# Point mutations in a minibinder against a helix-turn-helix transcriptional regulator

The binder covers a largely helical surface of a helix-turn-helix transcriptional regulator from Alphaproteobacteria. Aliphatic and aromatic side chains from the early and late parts of the target chain form much of this surface, with charged residues interspersed among them. The binder, a 71-residue miniprotein, meets it with its first two helices and the loop between them.

Target sequence: MESGYCSDNLQSAVPVFAALGDPVRLSIVARLSENGPLPTVQLTDGTGGITRQGINRHLRVLEDAGLVESARVGRVRQWQLRAQQIAIIREHLDRLSAVWDARIEGLRAFVEDGDER

Starting binder sequence: SETKRVYRQIFDLIDQTKAELKKKDPYDPITIANEFSLVIAQQKTVAATSVEELKQVRKELEELLQAVKNQ

The predicted pose of the binder on its target:
Amino acid sequence: MESGYCSDNLQSAVPVFAALGDPVRLSIVARLSENGPLPTVQLTDGTGGITRQGINRHLRVLEDAGLVESARVGRVRQWQLRAQQIAIIREHLDRLSAVWDARIEGLRAFVEDGDER
Amino acid sequence: SETKRVYRQIFDLIDQTKAELKKKDPYDPITIANEFSLVIAQQKTVAATSVEELKQVRKELEELLQAVKNQ
Repeated sequence: MESGYCSDNLQSAVPVFAALGDPVRLSIVARLSENGPLPTVQLTDGTGGITRQGINRHLRVLEDAGLVESARVGRVRQWQLRAQQIAIIREHLDRLSAVWDARIEGLRAFVEDGDER
Repeated sequence: SETKRVYRQIFDLIDQTKAELKKKDPYDPITIANEFSLVIAQQKTVAATSVEELKQVRKELEELLQAVKNQ
């Protein structure tokens, strides 16, 4: 039962943000967002200096974070974004953003306090 | 004061970064990653204990704003 544990959903977001902190993984995710599903070989093409095994390691990190999933289509493994997981992460980020927006507004008011005339 | 000026620059950069992010698809994982980076910069701003820390946050926000514009 997860309905009473809103903070548990925030904890599930941490691996996502860590996984997106790498330029190669951001590039993979962007390509899947624009043109997914894509096979591993197509994700390898155009990525200078990265082997297919290197791309596979990045895909495993993204998969472990819940951002991507794969399925076999014929003889080829295809990769795509997990849209439902991205939507869950979006919701948690909105909650976190609201907290820090409020804290910044409090700080803004504090910093400006000495300018009253 | 120098500290107050750096805070004002940080607040302006936060405002600009939010404005640019609103133009992006909120379900794009790149948008999500950049919004998370903004949250971290906000946290660092609140937590900072020196002008030097604030100047580092300002630099990070300048880089983030450029990354969002280039998204």

All structures and binding outcomes described here are computed, and none comes from a measurement. Each mutant is made from, and compared with, the working design, meaning the best design up to that point. The starting binder is the first working design.

## Ile32 to Val

For the Ile32 to Val mutant, we expect binding on par with that of the working design. Ile32, in binder helix 2, rests against target Leu93, and valine keeps that contact. Both side chains are nonpolar and β-branched, so the extra carbon of isoleucine appears to add little. The mutation is not carried forward.

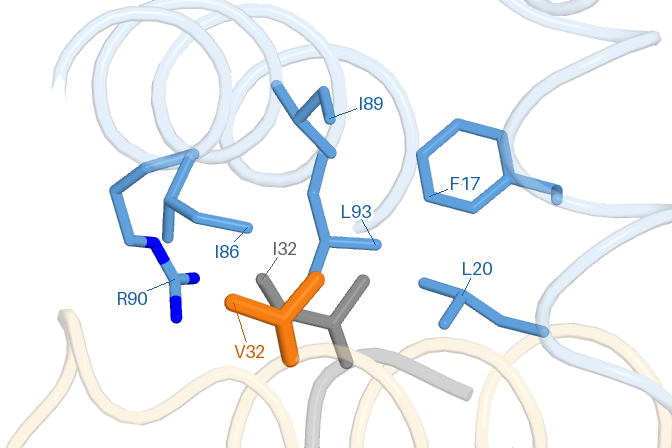
Binder Ile32 to Val, with the old side chain in gray, the new one in orange, and target residues including Phe17, Ile89 and Leu93 in blue. These views use one predicted model apiece and draw its polar contacts as dashes; the text counts only contacts that most of the models share.

## Val39 to Ile

Once Val39 is changed to Ile, the binder is predicted to grip the target about as tightly as the working design does. Either residue at this helix 2 position lies against target Leu96, Ser97 and Trp100. The larger side chain finds no new partner, and binder Phe36 loses its contact with target Leu96. Val39 stays.

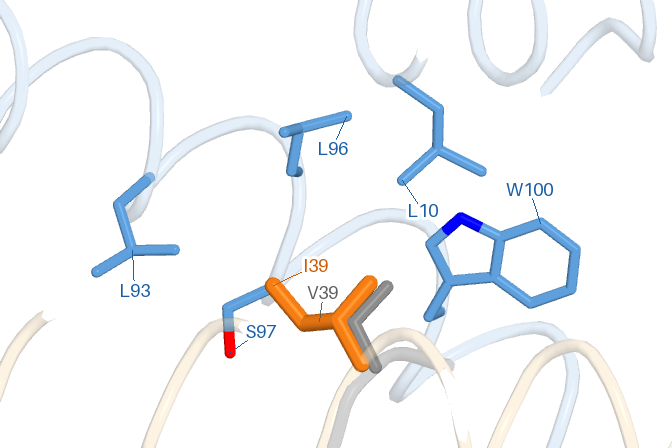
Binder Val39 to Ile, shown with target Leu93, Leu96, Ser97 and Trp100.

## Gln43 to Met

Predicted affinity following Gln43 to Met, with the working design as reference, is maintained. Gln43 in helix 2 leans on target Trp100, as does methionine. A thioether is generally a good neighbor for an indole ring, but here it seems to offer no more than the similarly sized glutamine, which is retained.

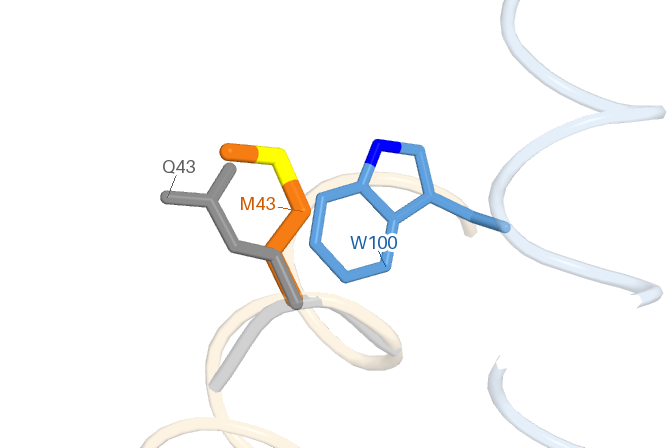
Binder Gln43 to Met beside target Trp100.

## Glu35 to Trp

In the prediction, the Glu35 to Trp mutant looks like neither a gain nor a loss. Glu35 in helix 2 forms a salt bridge with target Arg90 and touches target Leu93, but also lies near the like charge of target Asp94. Tryptophan keeps only the Leu93 contact, while binder Phe36 gains one with target Ala13. Removing an attraction and a repulsion together may leave the balance unchanged. Glu35 is kept.

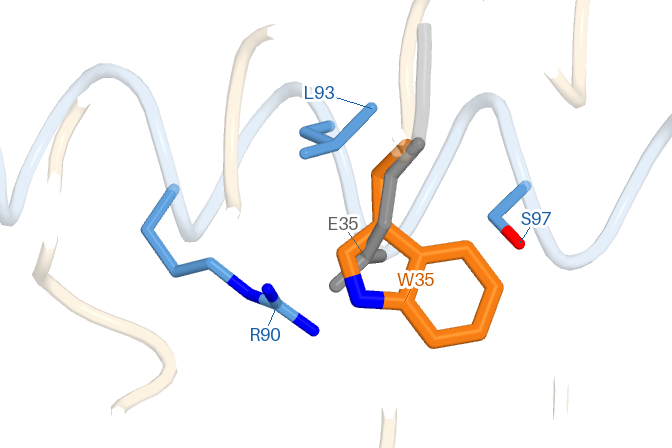
Binder Glu35 to Trp, shown with target Arg90, Leu93 and Ser97.

## Phe11 to His

For the Phe11 to His mutant, binding is expected to match that of the working design. From helix 1, Phe11 reaches target Ile104, Leu107, Arg108 and Val111, whereas the smaller, more polar histidine meets only Arg108. The contacts do not explain why this loss is tolerated. The working design keeps Phe11.

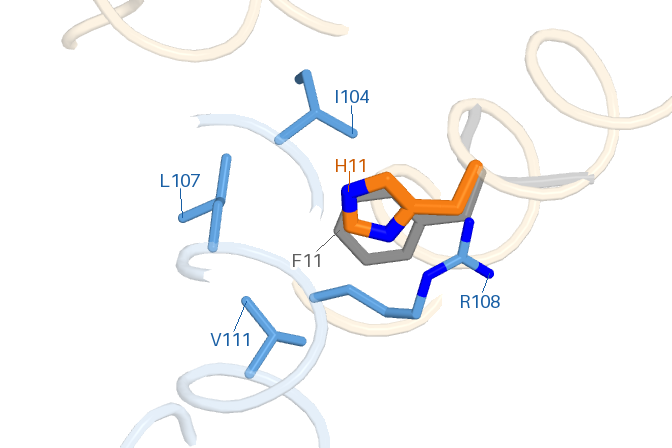
Binder Phe11 to His, with target Ile104, Leu107, Arg108 and Val111.

## Val39 to Ser

With Val39 changed to Ser, the modelled binder holds the target about as firmly as the working design does. Of valine's target partners, Leu96, Ser97 and Trp100, serine retains only Leu96, and binder Phe36 loses touch with target Leu93. Since neither isoleucine nor serine shifts the outcome, position 39 seems fairly permissive. Serine is not adopted.

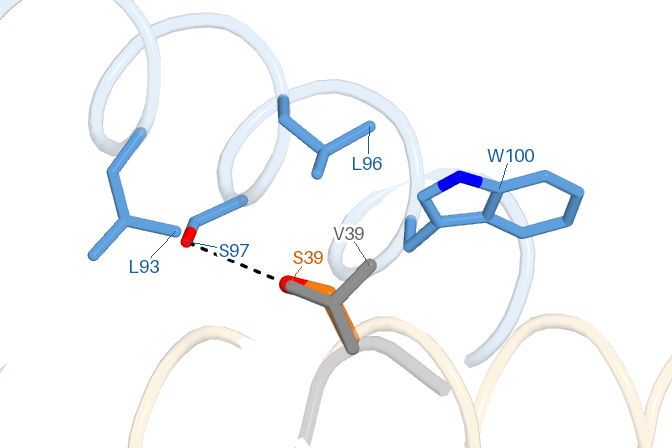
Binder Val39 to Ser, with target Leu93, Leu96, Ser97 and Trp100.

## Ala33 to Phe

Computed affinity following Ala33 to Phe increases relative to the working design. Ala33 in helix 2 reaches only target Leu26. Phenylalanine preserves that contact and extends to target Phe17, Leu20 and Gly21.

This part of the target is nonpolar, and a glycine, having no side chain, can let a ring approach the helix backbone closely. The gain probably comes from burying hydrophobic surface that the methyl group of alanine cannot cover. The mutant becomes the working design.

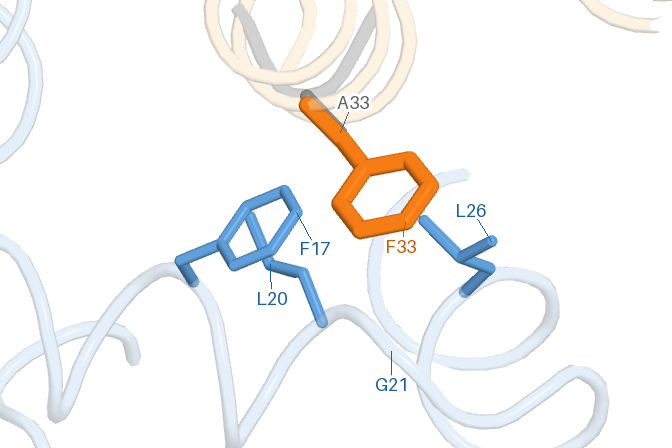
Binder Ala33 to Phe, shown with target Phe17, Leu20, Gly21 and Leu26.

## Ile30 to Val

The Ile30 to Val mutant looks like an improvement in predicted binding. In the working design, Ile30 near the start of helix 2 touches target Leu26 and Ala30, whereas valine touches only Ala30. Elsewhere, binder Lys4 loses a hydrogen bond to the backbone of target Val111.

These losses do not by themselves explain a gain. One possibility is that a compact nonpolar residue fits more easily here, with binder Phe33 already lying against target Leu26. The mutation is carried forward, so the working design now contains Val30 and Phe33.

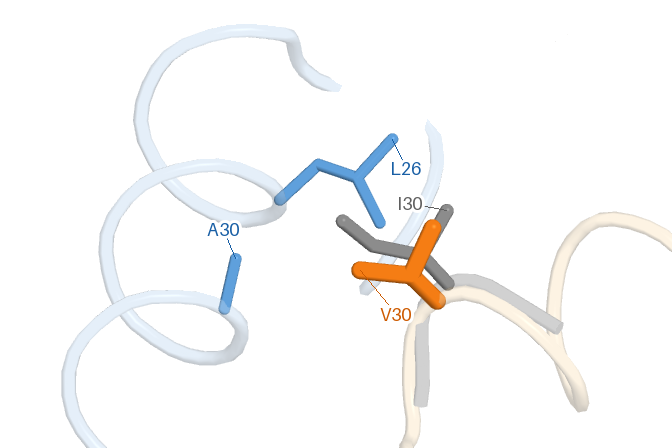
Binder Ile30 to Val beside target Leu26 and Ala30.

## Gln43 to Met alongside Val30 and Phe33

For Gln43 to Met in this new background, we expect binding comparable to that of the working design. Methionine again takes the place of glutamine against target Trp100 and gains no other partner. The changes earlier in helix 2 apparently do not alter what position 43 can contribute. Gln43 remains.

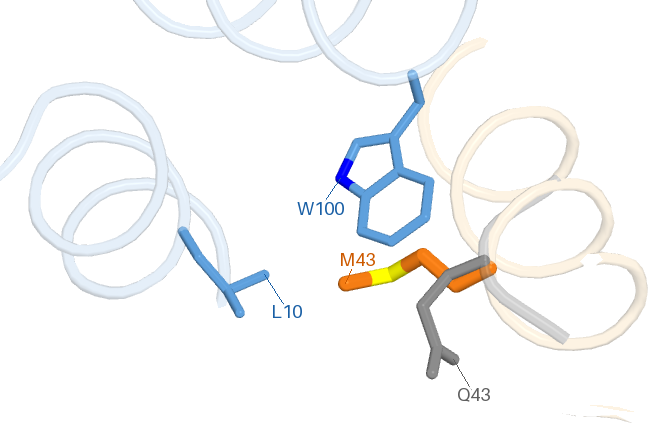
Binder Gln43 to Met, shown with target Leu10 and Trp100.

## Val30 to Trp

Once Val30 is changed to Trp, the binder is predicted to grip the target more loosely than the working design does. Tryptophan gives up valine's contact with target Ala30 and lies against target Leu26 and Ser27 instead. The adjacent binder Pro29 gains target Ala30 but loses target Leu81. This exchange suggests that the bulky indole disturbs the seating of the start of helix 2. Val30 is retained.

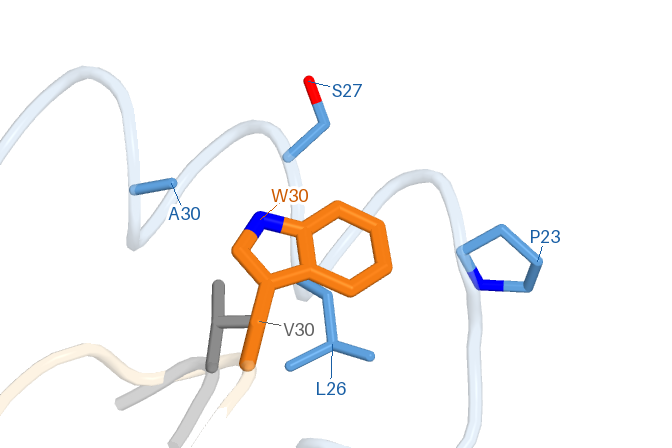
Binder Val30 to Trp, with target Pro23, Leu26, Ser27 and Ala30.

## Tyr7 to Phe

Modelled affinity following Tyr7 to Phe stays at the level of the working design. Either ring at this helix 1 position sits against target Leu107 and Val111, which suggests that the tyrosine hydroxyl is dispensable. A contact between binder Ile40 and target Phe17 disappears without evident cost. The mutation is set aside.

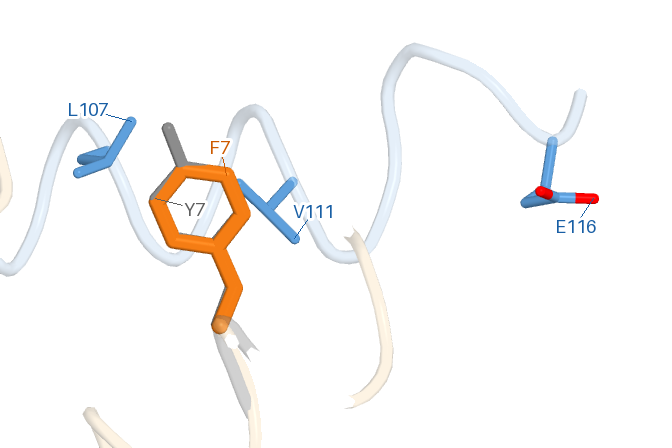
Binder Tyr7 to Phe, shown with target Leu107, Val111 and Glu116.

## Val30 to Asn

The Val30 to Asn mutant looks like a step backward in predicted binding. Valine sits against target Ala30, but asparagine only grazes that residue and target Leu26. Asparagine is close to valine in size, so polarity and shape are likelier causes than bulk: an amide sheds water at a cost that these nonpolar side chains cannot repay with hydrogen bonds. Val30 stays.

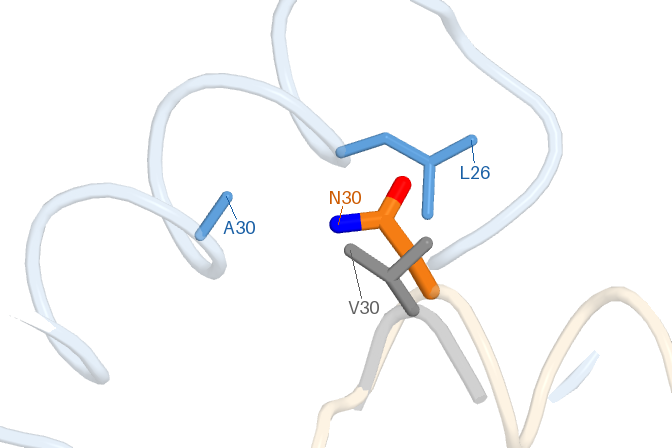
Binder Val30 to Asn beside target Leu26 and Ala30.

## Val30 to Met

For the Val30 to Met mutant, we expect weaker binding than for the working design. Methionine keeps the contact with target Ala30 and adds target Leu26, the same pattern that isoleucine shows. Both are predicted to be less favorable than valine, so hydrophobicity alone seems insufficient. Taken with tryptophan and asparagine, the result points to a site that prefers a side chain both short and nonpolar. Methionine is not adopted.

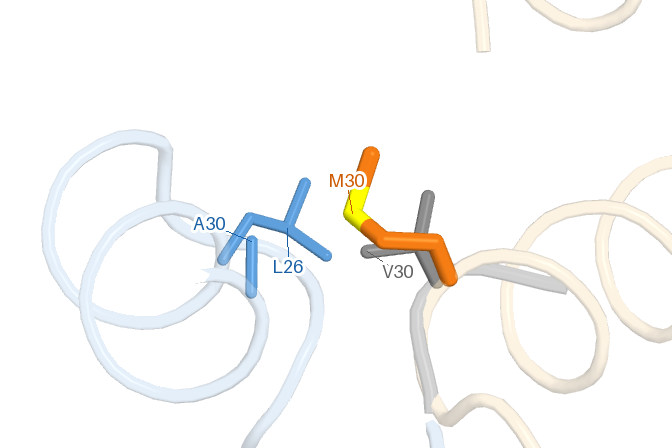
Binder Val30 to Met, shown with target Leu26 and Ala30.

## Gln43 to Asp

After Gln43 is changed to Asp, the binder is expected to hold the target about as tightly as the working design does. Aspartate is shorter than glutamine and negatively charged, yet it still meets target Trp100. Its carboxylate may stay sufficiently exposed to water to avoid a penalty. The working design is unchanged.

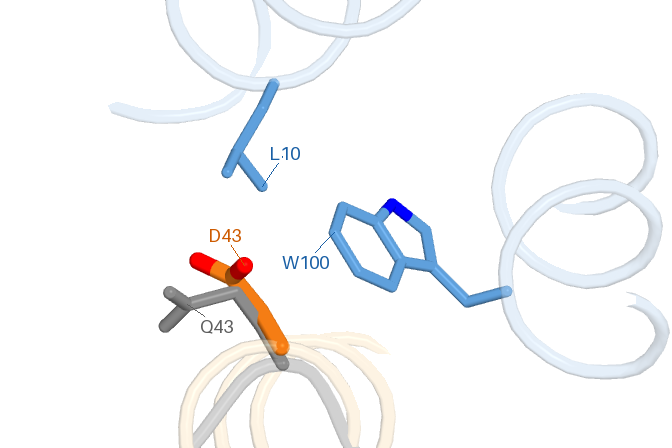
Binder Gln43 to Asp, with target Leu10 and Trp100.

## Gln43 to Glu

Relative to the working design, predicted affinity following Gln43 to Glu is maintained. Glutamate adds a charge while nearly preserving the shape of glutamine, and the contact with target Trp100 persists. Amide, thioether and acidic side chains thus fare alike, suggesting that this contact is not chemically selective. Gln43 is kept.

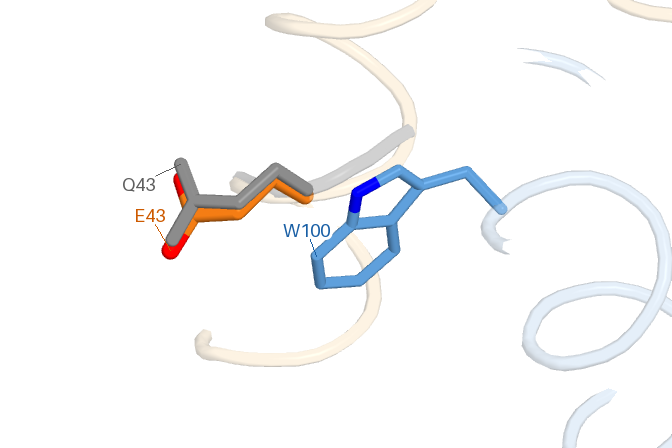
Binder Gln43 to Glu beside target Trp100.

## Arg8 to Lys

The Arg8 to Lys mutant looks equivalent to the working design in computed binding. Arg8 in helix 1 forms a salt bridge with target Glu112, whereas lysine, despite its like positive charge, finds no lasting partner on the target. Binder Lys4 also loses contact with target Val111. The salt bridge may be worth little, as is common for ion pairs that compete with water. Arg8 remains.

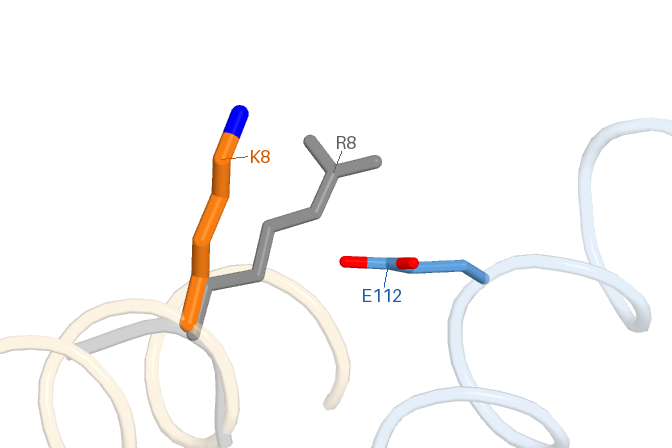
Binder Arg8 to Lys, shown with target Glu112.

## Phe11 to Ile

For the Phe11 to Ile mutant, expected binding is level with that of the working design. Isoleucine keeps target Leu107 and Arg108 but no longer reaches target Ile104 or Val111. Meanwhile, binder Arg8 leaves target Glu112 to lie against target Val111 and form a hydrogen bond to its backbone. This shift could compensate, although the earlier tolerance of histidine suggests that the full reach of phenylalanine is simply not required. Phe11 is retained.

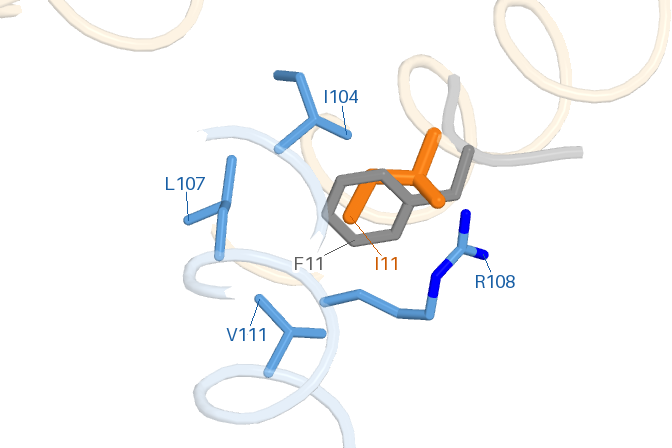
Binder Phe11 to Ile, with target Ile104, Leu107, Arg108 and Val111.

## Phe36 to Tyr

Once Phe36 is changed to Tyr, the predicted grip on the target is about as tight as that of the working design. Phe36 in helix 2 nestles among target Ala13, Val16, Phe17, Ile89 and Leu93. Tyrosine keeps Phe17 and Leu93 and trades the others for target Val14 and Leu96. The ring probably shifts to accommodate its hydroxyl while covering comparable nonpolar surface. The mutation is not carried forward.

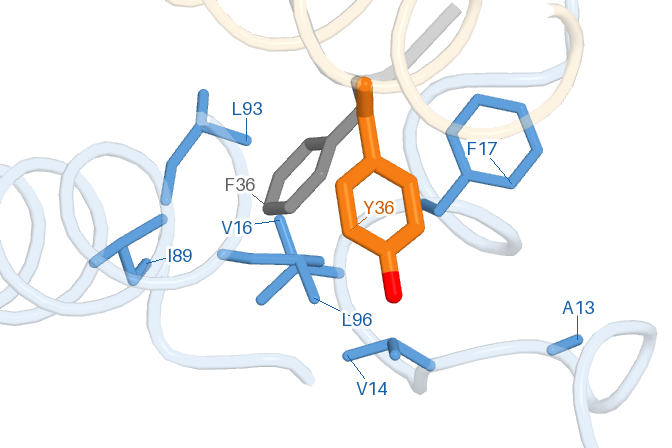
Binder Phe36 to Tyr, shown with target Ala13, Val14, Val16, Phe17, Ile89, Leu93 and Leu96.

## The design carrying Ile30 to Val and Ala33 to Phe

The best design overall combines Ile30 to Val with Ala33 to Phe. It is predicted to be a far better binder than the starting design, and its interface is modelled with confidence.

Final binder sequence: SETKRVYRQIFDLIDQTKAELKKKDPYDPVTIFNEFSLVIAQQKTVAATSVEELKQVRKELEELLQAVKNQ

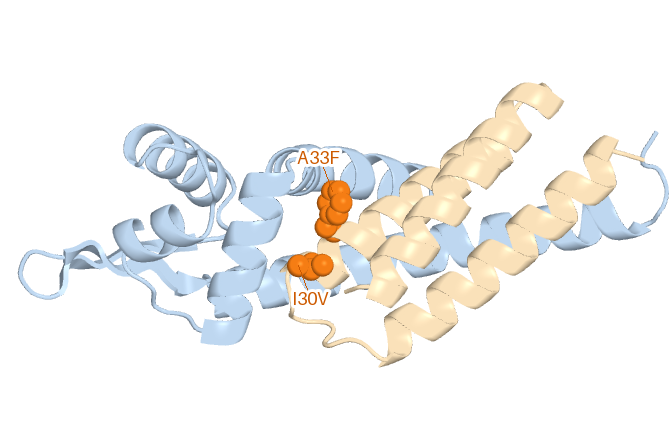
The whole final complex, with the target in pale blue, the binder in pale orange, and the mutated binder side chains Val30 and Phe33 as orange spheres.

## What the predictions favor against this target

The predictions favor a close nonpolar fit at the start of binder helix 2. At binder position 33, they prefer phenylalanine to alanine, its ring spanning target Phe17, Leu20, Gly21 and Leu26. At binder position 30, they prefer the compact valine against target Ala30. Longer or bulkier residues there (isoleucine, methionine and tryptophan) and the polar asparagine are best avoided, even when they touch more of the target.

The rest of the modelled interface is more forgiving wherever it is varied. Binder position 36 accepts phenylalanine or tyrosine against target Phe17 and Leu93, position 32 accepts isoleucine or valine, and positions 39 and 43, near target Trp100, tolerate both polar and nonpolar residues. In helix 1, binder Tyr7 and Phe11 cover the patch around target Leu107 and Val111, and none of their substitutes improves on them.

Among the polar contacts, the salt bridges of binder Arg8 and Glu35 can each be lost without a predicted penalty in the mutants examined. Those from binder Asp15 to target Arg108 and from binder Lys18 to target Asp101 are untested, as are the loop contacts of binder Pro26 and Tyr27 with target Arg90. Within this framework, the predictions most clearly favor an aromatic ring at binder position 33 together with a short, nonpolar side chain at position 30.